Fitting a minibinder to an isochorismatase-like protein

How does a binder grip a surface made largely of small side chains? This site, on an isochorismatase-like domain-containing protein from Actinomycetes, is rich in alanine, serine, threonine, glycine and proline, with some methionines and aromatic rings but few charges to pair with.

Target sequence: MAVQATLLDPTGMEEQETNSTLSPRPVSLKGLTIGLLDNTKPNATMLLDEIAKQLQQHHGAGEARLYTKDYFGTPVKQPLLEQIVAECDVVITAVGDCGSCSAATVADGILFERAGMPTVSITSDSFLMSGQAMATVQGFPGFDFYAVQHPMASLSADEVRERALTALPEVLRILGVEG

Starting minibinder, 64 residues: GVQSFKDFTDEQLIAYAMIILSLPPENVDDPEFNELIERWENAGPDDFFKVAKELVEYYMENLR

Predicted starting complex, target first:
């Protein structure tokens, strides 16, 4: 069964109803498989890995699976999206710390949510407006995503870990679970 | 069809630029287009929308 999720064509002039409702949130993360969608920006892997470890250690999450985009500047391609939806229960996608990748990271979150997958998109706060613009044009104004303190690329390992710990309450809130 | 890209809002330009970049293949053999892609990838928050417009305009006028 193929997963059907698409981004809206911005040239569509006829009004159409769009899905702007998040997929149902899990009651808890206990035993759930966490998909980590890594856009290959510096420190994205470490950020995702540390968040996953915290969810596993303190919230009972199950396996974490790392998936890597072939390019950070465009939305996740349909085959990878379908694979993640088939293999995971929730997704965390990061890190949109540039103009194109922030828009793409938010687009990924919307694609996953429209495919029925609870997702947290993570951008840096310097590119919050780019992510919000993507959400607006996709018919999902106010799409909920997390903006980590910029920069991400130049951080040391310890600094990335602190960013992950700071993000964790918001990751839980967006997934609809309590800490 | 795109018929009114010059009337796009900044938000529409970002989304359309992303659609253009999703078209195969990413390695278009056009140095000016590749330079615009690099500029968009590296644009700061103050320039991001302006560069998206330049990228879309170049594509529609030269590569479509």
């Amino acid at each position: 069964m193929a997963v059907q999720a698409t981004l809206l064509d911005p040239t569509g002039m006829e009004e159409q109803e769009t899905n702007s409702t998040l997929s149902p949130r899990p009651v808890s993360l206990k035993g759930l498989t966490i998909g980590l969608l890594d856009n290959t920006k510096p420190n994205a892997t470490m950020l995702l890995d540390e968040i996953a470890k915290q969810l596993q250690q303190h919230h009972g999450a199950g396996e974490a699976r790392l998936y890597t985009k072939d390019y950070f500047g465009t939305p996740v391609k349909q085959p990878l999206l379908e694979q993640i939806v088939a293999e995971c229960d929730v997704v965390i996608t990061a890190v949109g710390d540039c103009g194109s990748c922030s828009a793409a990271t938010v687009a990924d979150g919307i694609l996953f949510e429209r495919a029925g997958m609870p997702t947290v998109s993570i951008t840096s706060d310097s590119f919050l407006m780019s992510g919000q613009a993507m959400a607006t044009v996709q018919g999902f104004p106010g799409f909920d995503f997390y903006a980590v303190q910029h920069p991400m690329a130049s951080l040391s390992a310890d600094e990335v870990r602190e960013r992950a710990l700071t993000a964790l309450p918001e990751v839980l809130r967006i997934l609809g679970v309590e800490g | 069809g795109v018929q009114s890209f010059k009337d796009f809002t900044d938000e529409q330009l970002i989304a359309y630029a992303m659609i253009i970049l999703s078209l195969p293949p990413e390695n278009v053999d056009d140095p000016e287009f590749n330079e615009l892609i690099e500029r968009w990838e590296n644009a700061g928050p103050d320039d991001f929308f302006k560069v998206a417009k330049e990228l879309v305009e170049y594509y529609m006028e030269n590569l479509r």

All structures and outcomes here were predicted by a structural model, and none has been verified by experiment.

In the starting model, the binder's first helix laid Ala15 against target Pro10 and Val137, and Met18 among target Thr74, Pro75, Ala103, Ala104 and Met134. Its second helix brought Glu41 to target Tyr71 and Phe72, and its third set Phe48 on target Gly99, Ser100 and Ser130. Each variant was made from, and compared with, the best design at that point, called the parent. All mutations were in the binder.

1. I14L was predicted to be tolerated, ranking about level with the parent. Ile14, in the binder's first helix, only grazed target Ala103, Ala133 and Met134. Leucine, which branches farther from the backbone, settled more fully against them, and binder Phe8 gained contact with target Pro10. The added packing brought no clear advantage, so Ile14 stayed.

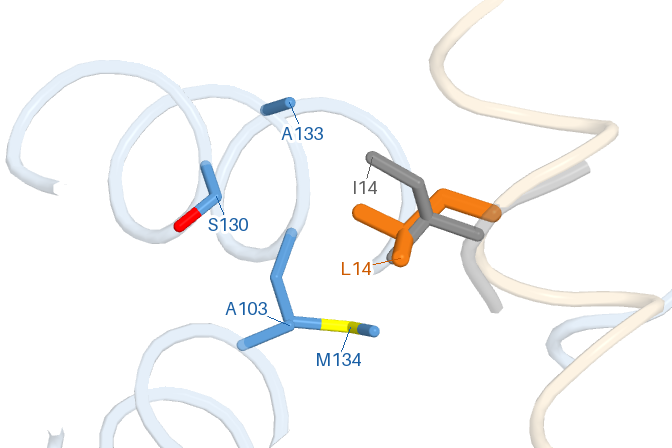
I14L beside target Ala103, Ser130, Ala133 and Met134, with the old side chain in gray, the new one in orange and target residues in blue. Here and below, any dashes link polar atoms that lie close in one sampled model; only those that persist from model to model count as bonds in the text.

2. E11I ranked lower and was dropped. Glu11, in the first helix, had rested on target Ala133, whereas the variant could not be placed reliably on the target. A side chain that branches right beside the backbone may fit poorly here, but there were no new contacts to check that against.

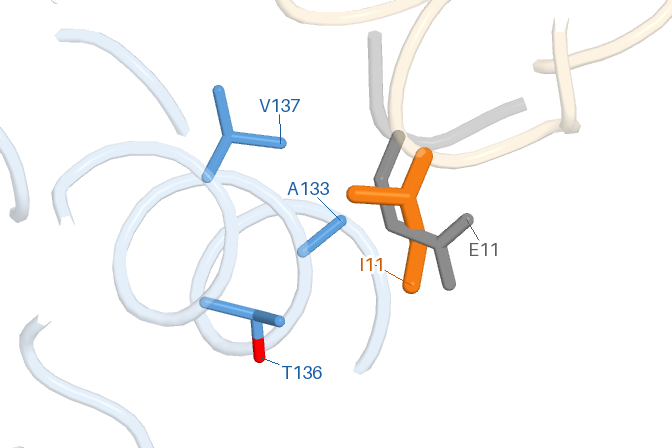
E11I with target Ala133, Thr136 and Val137.

3. A15G was predicted to be advantageous and became the parent. The alanine methyl had pressed on target Pro10 and Val137, while glycine only skimmed these and Met134. Elsewhere, binder Ile19 reached target Leu7, and binder Phe48 reached target Met129. Glycine usually costs helix stability, but removing the methyl may have let the binder seat itself better.

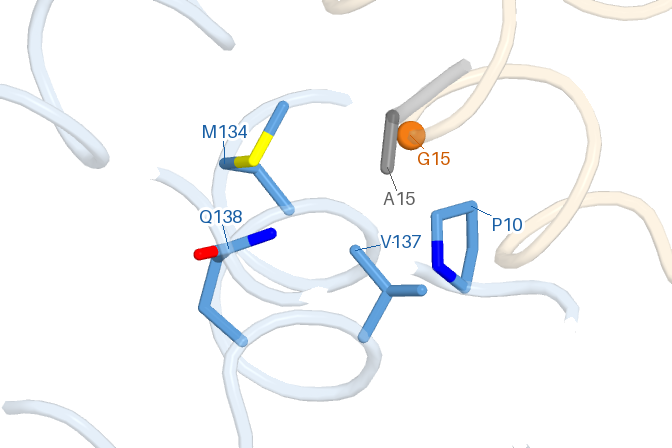
A15G with target Pro10, Met134, Val137 and Gln138.

4. E11P+M18V+E41D left predicted affinity about unchanged and was not kept. Binder Pro11 retained the glutamate's contacts with target Ala133 and Thr136. The shorter Val18 held only target Pro75 and Met134 from methionine's broad patch, while binder Asp41 added a hydrogen bond to target Ser100. Binder Ile14 gained packing on target Ala133 as binder Phe49 lost it, and binder Ile19 left target Pro10. Gains and losses may have cancelled.

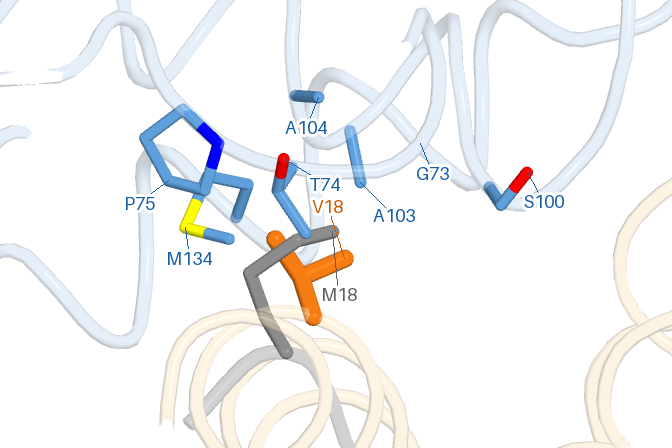
M18V with target Thr74, Pro75, Ala103, Ala104 and Met134.

5. E11Y+M18W+W40T ranked far lower and was discarded. In the parent, Glu11 lay on target Ala133 and Thr136, Met18 filled the patch around target Pro75 and Ala103, and Trp40 of the second helix covered target Gly99 and Ser100. No dependable complex emerged for the variant. A rigid indole may be too bulky for methionine's place, though any of the mutations could have contributed.

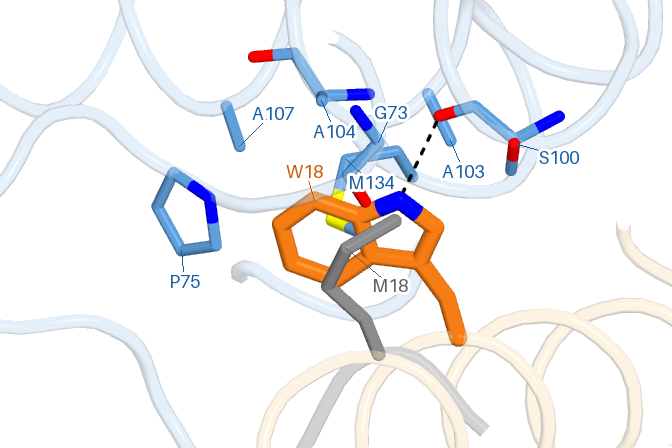
M18W with target Pro75, Ser100, Ala103, Ala104 and Met134.

6. G44D lowered predicted affinity, so the parent stood. Both glycine and aspartate at this binder loop position made only glancing contact with target Phe127. In the first helix, Gln12 gained contact with target Pro10 and Tyr16 lost target Thr11. The loop may need glycine's backbone freedom, since the local contacts showed little difference.

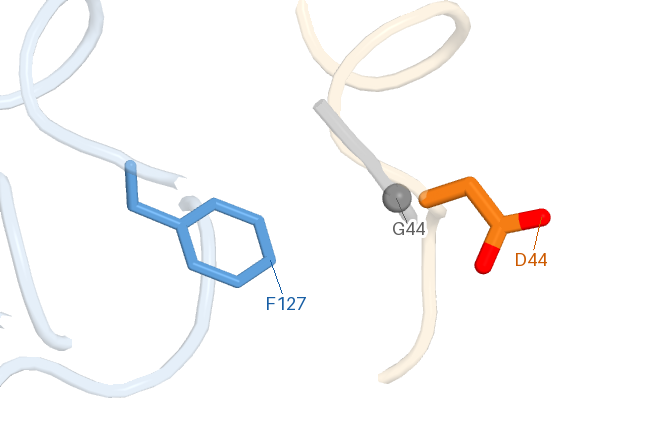
G44D near target Phe127.

7. Q3L+G44V+F48Q was predicted to be damaging and was set aside. Binder position 3 had no lasting contact before or after, and Val44 stayed at the fringe of target Phe127. Binder Phe48 had lain against target Gly99, Phe127, Met129 and Ser130. Glutamine kept Phe127 and formed hydrogen bonds to the backbone of target Ser126 and Ser130 and to the Ser130 side chain. Binder Gln12 and Ile14 gained packing, while binder Tyr16 lost target Thr11. The polar bonds may not have repaid the loss of the ring, but replacing Gly44 could also explain the result.

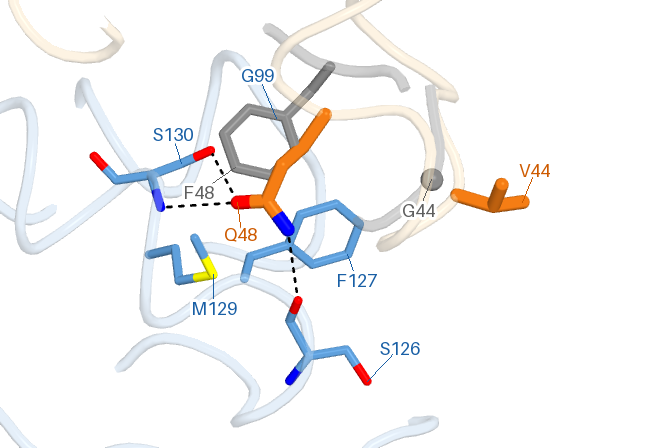
F48Q and G44V with target Gly99, Ser126, Phe127, Met129 and Ser130.

8. With F48W, predicted affinity was far lower, and phenylalanine was retained. Its contacts with target Gly99, Phe127, Met129 and Ser130 gave way to an uncertain binding arrangement. Because tryptophan is also aromatic and was the only change, this spot appears sensitive to ring size and shape.

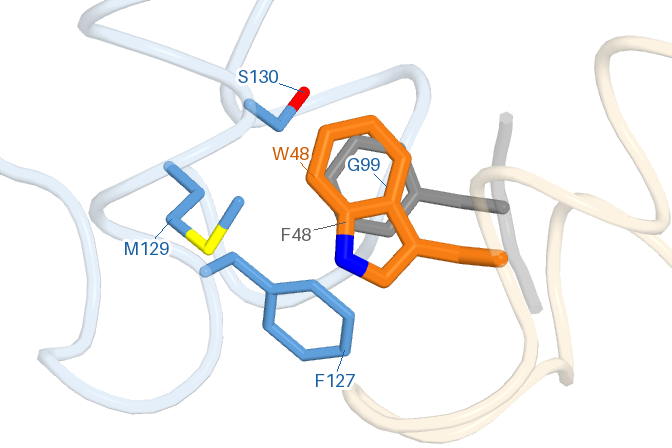
F48W with target Gly99, Phe127, Met129 and Ser130.

9. I14F+M18H+I37Q ranked far below the parent and went no further. Binder Ile14 and Met18 had both faced target Ala103 and Met134, and Ile37 in the second helix had brushed target Tyr71. The model found no convincing placement for the variant. A larger ring beside a polar histidine plausibly suited this nonpolar patch badly, although neither was tested alone.

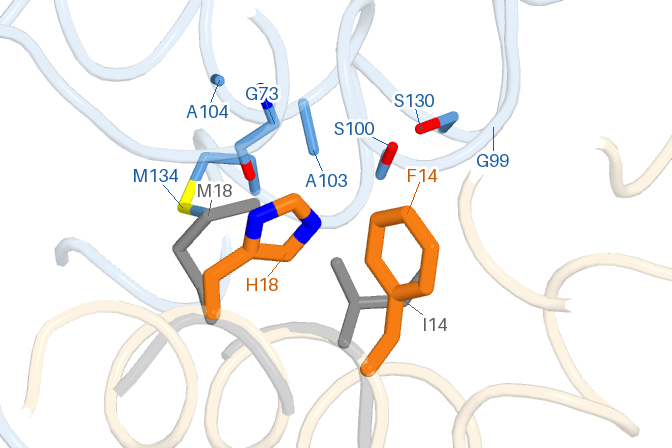
M18H and I14F with target Ser100, Ala103, Ala104, Ser130 and Met134.

10. P25R+N27T+E41D ranked higher, and all three mutations were carried forward. In the binder loop, Arg25 came into light contact with target Tyr71, where proline had made no steady contact, and position 27 remained unengaged. Binder Asp41 kept glutamate's hydrogen bond to target Tyr71 and its contact with Phe72, gave up packing on the Tyr71 side chain, and added a hydrogen bond to target Ser100. The shorter carboxylate may suit these hydroxyls, but E41D was never isolated and had also appeared in the neutral variant 4.

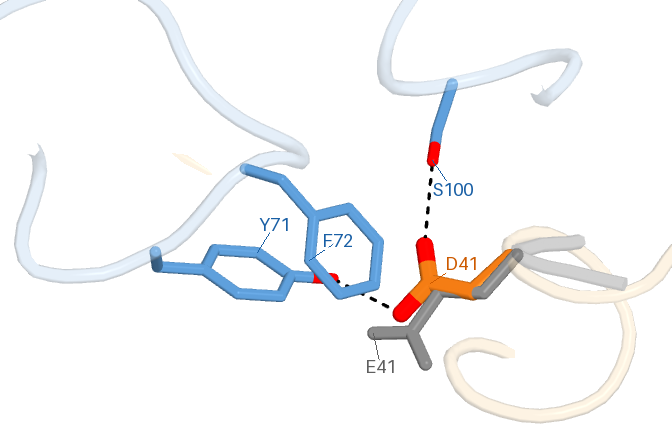
E41D with target Tyr71, Phe72 and Ser100.

11. D41M+P45S was predicted to be severely damaging and was rejected. Methionine cannot reproduce the hydrogen bonds of binder Asp41 to target Tyr71 and Ser100. Serine removed the rigid ring of binder Pro45, a loop residue that had sat against target Ser126 and Phe127. Either loss might explain why the variant had no well-defined bound structure.

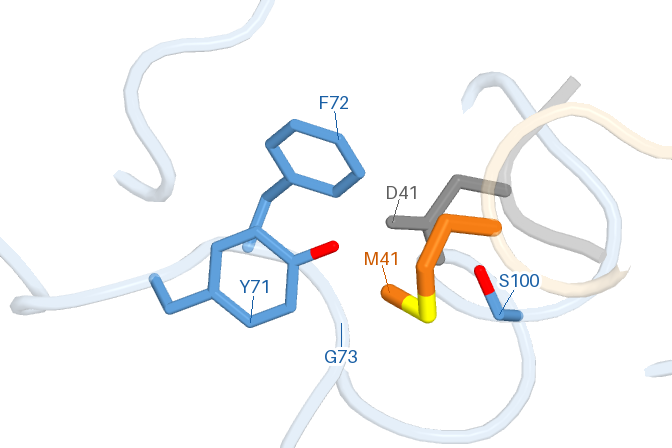
D41M with target Tyr71, Phe72, Gly73 and Ser100.

12. F8H+G44I gave lower predicted affinity and was not adopted. Binder Phe8, in the loop before the first helix, had leaned on target Thr11, and histidine made no lasting contact. Binder Ile44 still only grazed target Phe127, while binder Trp40 gained target Gly99. The lost phenyl contact may have mattered, though this was also another replacement of Gly44 that ranked lower.

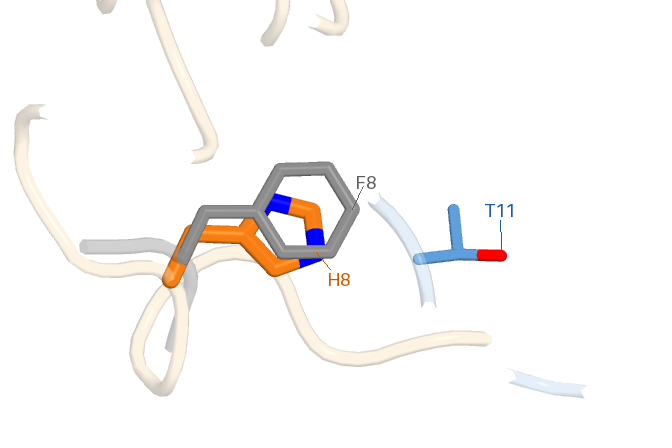
F8H near target Thr11.

13. E11W+Y16R+R25K ranked far lower, leaving the parent in place. Binder Trp11 kept the contacts with target Ala133 and Thr136, and Lys25, like arginine, just reached target Tyr71. In the first helix, Arg16 exchanged tyrosine's packing on target Pro10 for a salt bridge to target Asp9, plus a hydrogen bond and packing with Thr11. These contacts do not explain so large a fall, although exposed salt bridges often repay little of their desolvation cost.

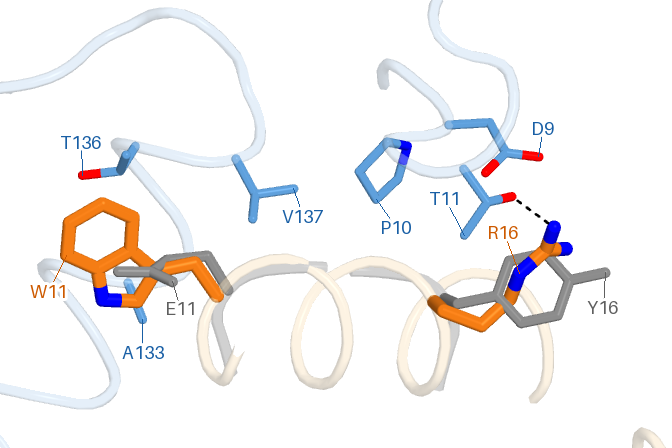
E11W and Y16R with target Asp9, Pro10, Thr11, Ala133 and Thr136.

14. A43T was predicted to be damaging, so alanine stayed. Either residue at this binder loop position lay at the very edge of contact with target Gly99 and Phe127. The interface offered no explanation, but a branched side chain might strain the loop.

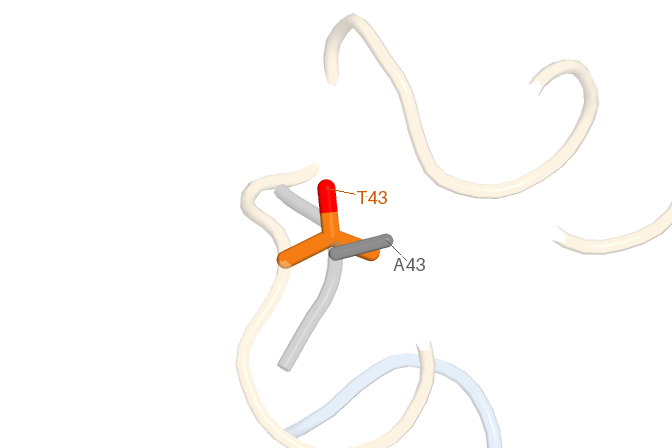
A43T, with no target residue close enough to be drawn.

15. F5Y+W40L raised predicted affinity and became the parent. Binder position 5, in the N-terminal loop, had no persistent target contact with either ring. Binder Trp40 had rested on target Ser100, which leucine touched only lightly. Binder Ile14 gained packing on target Ala103, while Asp41 lost its hydrogen bond to target Ser100 and Phe48 lost target Ser130. The smaller residue may have let the first helix settle closer, but an effect of Tyr5 on the fold cannot be excluded.

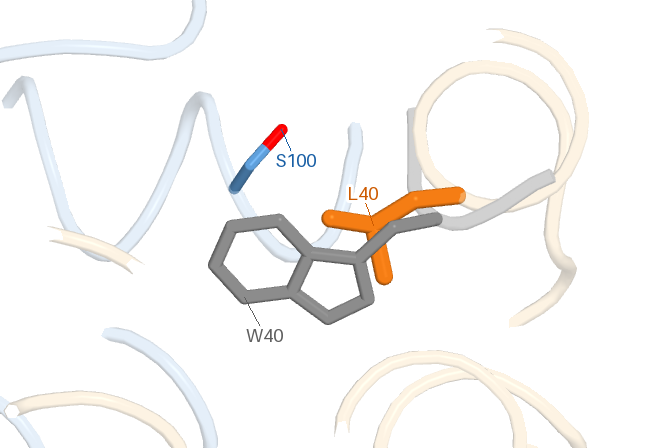
W40L beside target Ser100.

16. I14V+S22T+L23D had far lower predicted affinity and was dropped. Binder Ile14 had spanned target Ala103, Ala133 and Met134, and valine reached only Ala133. At the end of the first helix, Thr22 pressed on target Thr74 and Pro75, which serine had merely skimmed, and binder Met18 lost both. Binder Asp23, like the leucine before it, made no steady contact. Binder Asp41 and Phe48 regained target Ser100 and Ser130, respectively, but thinner packing at positions 14 and 18 may have outweighed that.

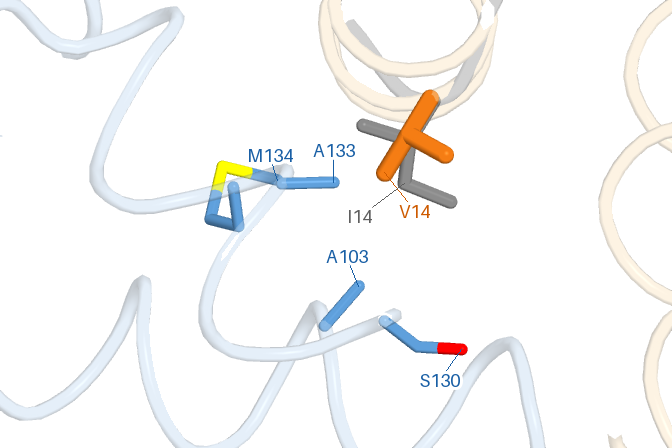
I14V with target Ala103, Ser130, Ala133 and Met134.

17. M18R+F48N ranked far lower and was not kept. Binder Met18 had nestled among target Thr74, Pro75, Ala103, Ala104 and Met134, and binder Phe48 had covered target Gly99 and Ser100. The variant yielded no trustworthy complex. Putting a charge and a small amide in these places probably removed much of the nonpolar grip, though their shares cannot be separated.

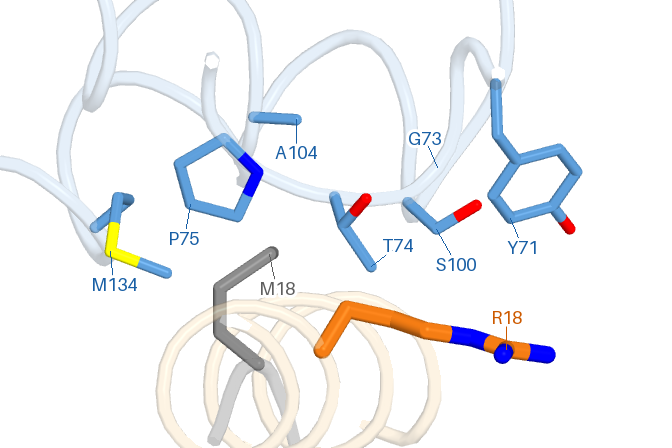
M18R with target Tyr71, Thr74, Pro75, Ser100, Ala104 and Met134.

The best design was variant 15, which carried F5Y+A15G+P25R+N27T+W40L+E41D. It ranked far higher than the start, and its interface was predicted with confidence.

Final sequence: GVQSYKDFTDEQLIGYAMIILSLPRETVDDPEFNELIERLDNAGPDDFFKVAKELVEYYMENLR

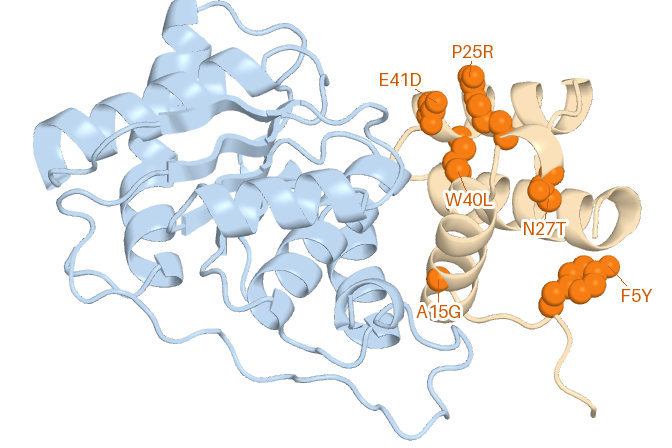
The final complex, with the target in pale blue, the binder in pale orange and the side chains that differ from the start as orange spheres.

The predictions favored a binder with closely sized nonpolar side chains at its center: flexible Met18 between target Thr74, Pro75, Ala103, Ala104 and Met134, Ile14 or a similar leucine against target Ala103, Ala133 and Met134, and the phenyl ring of Phe48 over target Gly99 and Ser100. Nearby they favored less bulk, with glycine at binder position 15 and, in combination with Tyr5, leucine at 40.

Around that center, the favored design used the short carboxylate of Asp41 to hydrogen bond to target Tyr71 and lie against Phe72, and the ring of Pro45 to meet target Ser126 and Phe127. Binder Gln12, Tyr16 and Ile19 gathered around target Pro10, and binder Glu11 rested on target Ala133 and Thr136.

Single mutations argued against tryptophan at binder position 48, isoleucine at 11, threonine at 43 and aspartate at 44. Combined mutations suggested, less directly, avoiding aromatic or charged residues at 18, polar ones at 48, other replacements of Gly44, and the joint loss of Asp41 and Pro45. Extra hydrogen bonds or a salt bridge did not raise predicted affinity in the variants that gave up aromatic packing at position 16 or 48 to make them.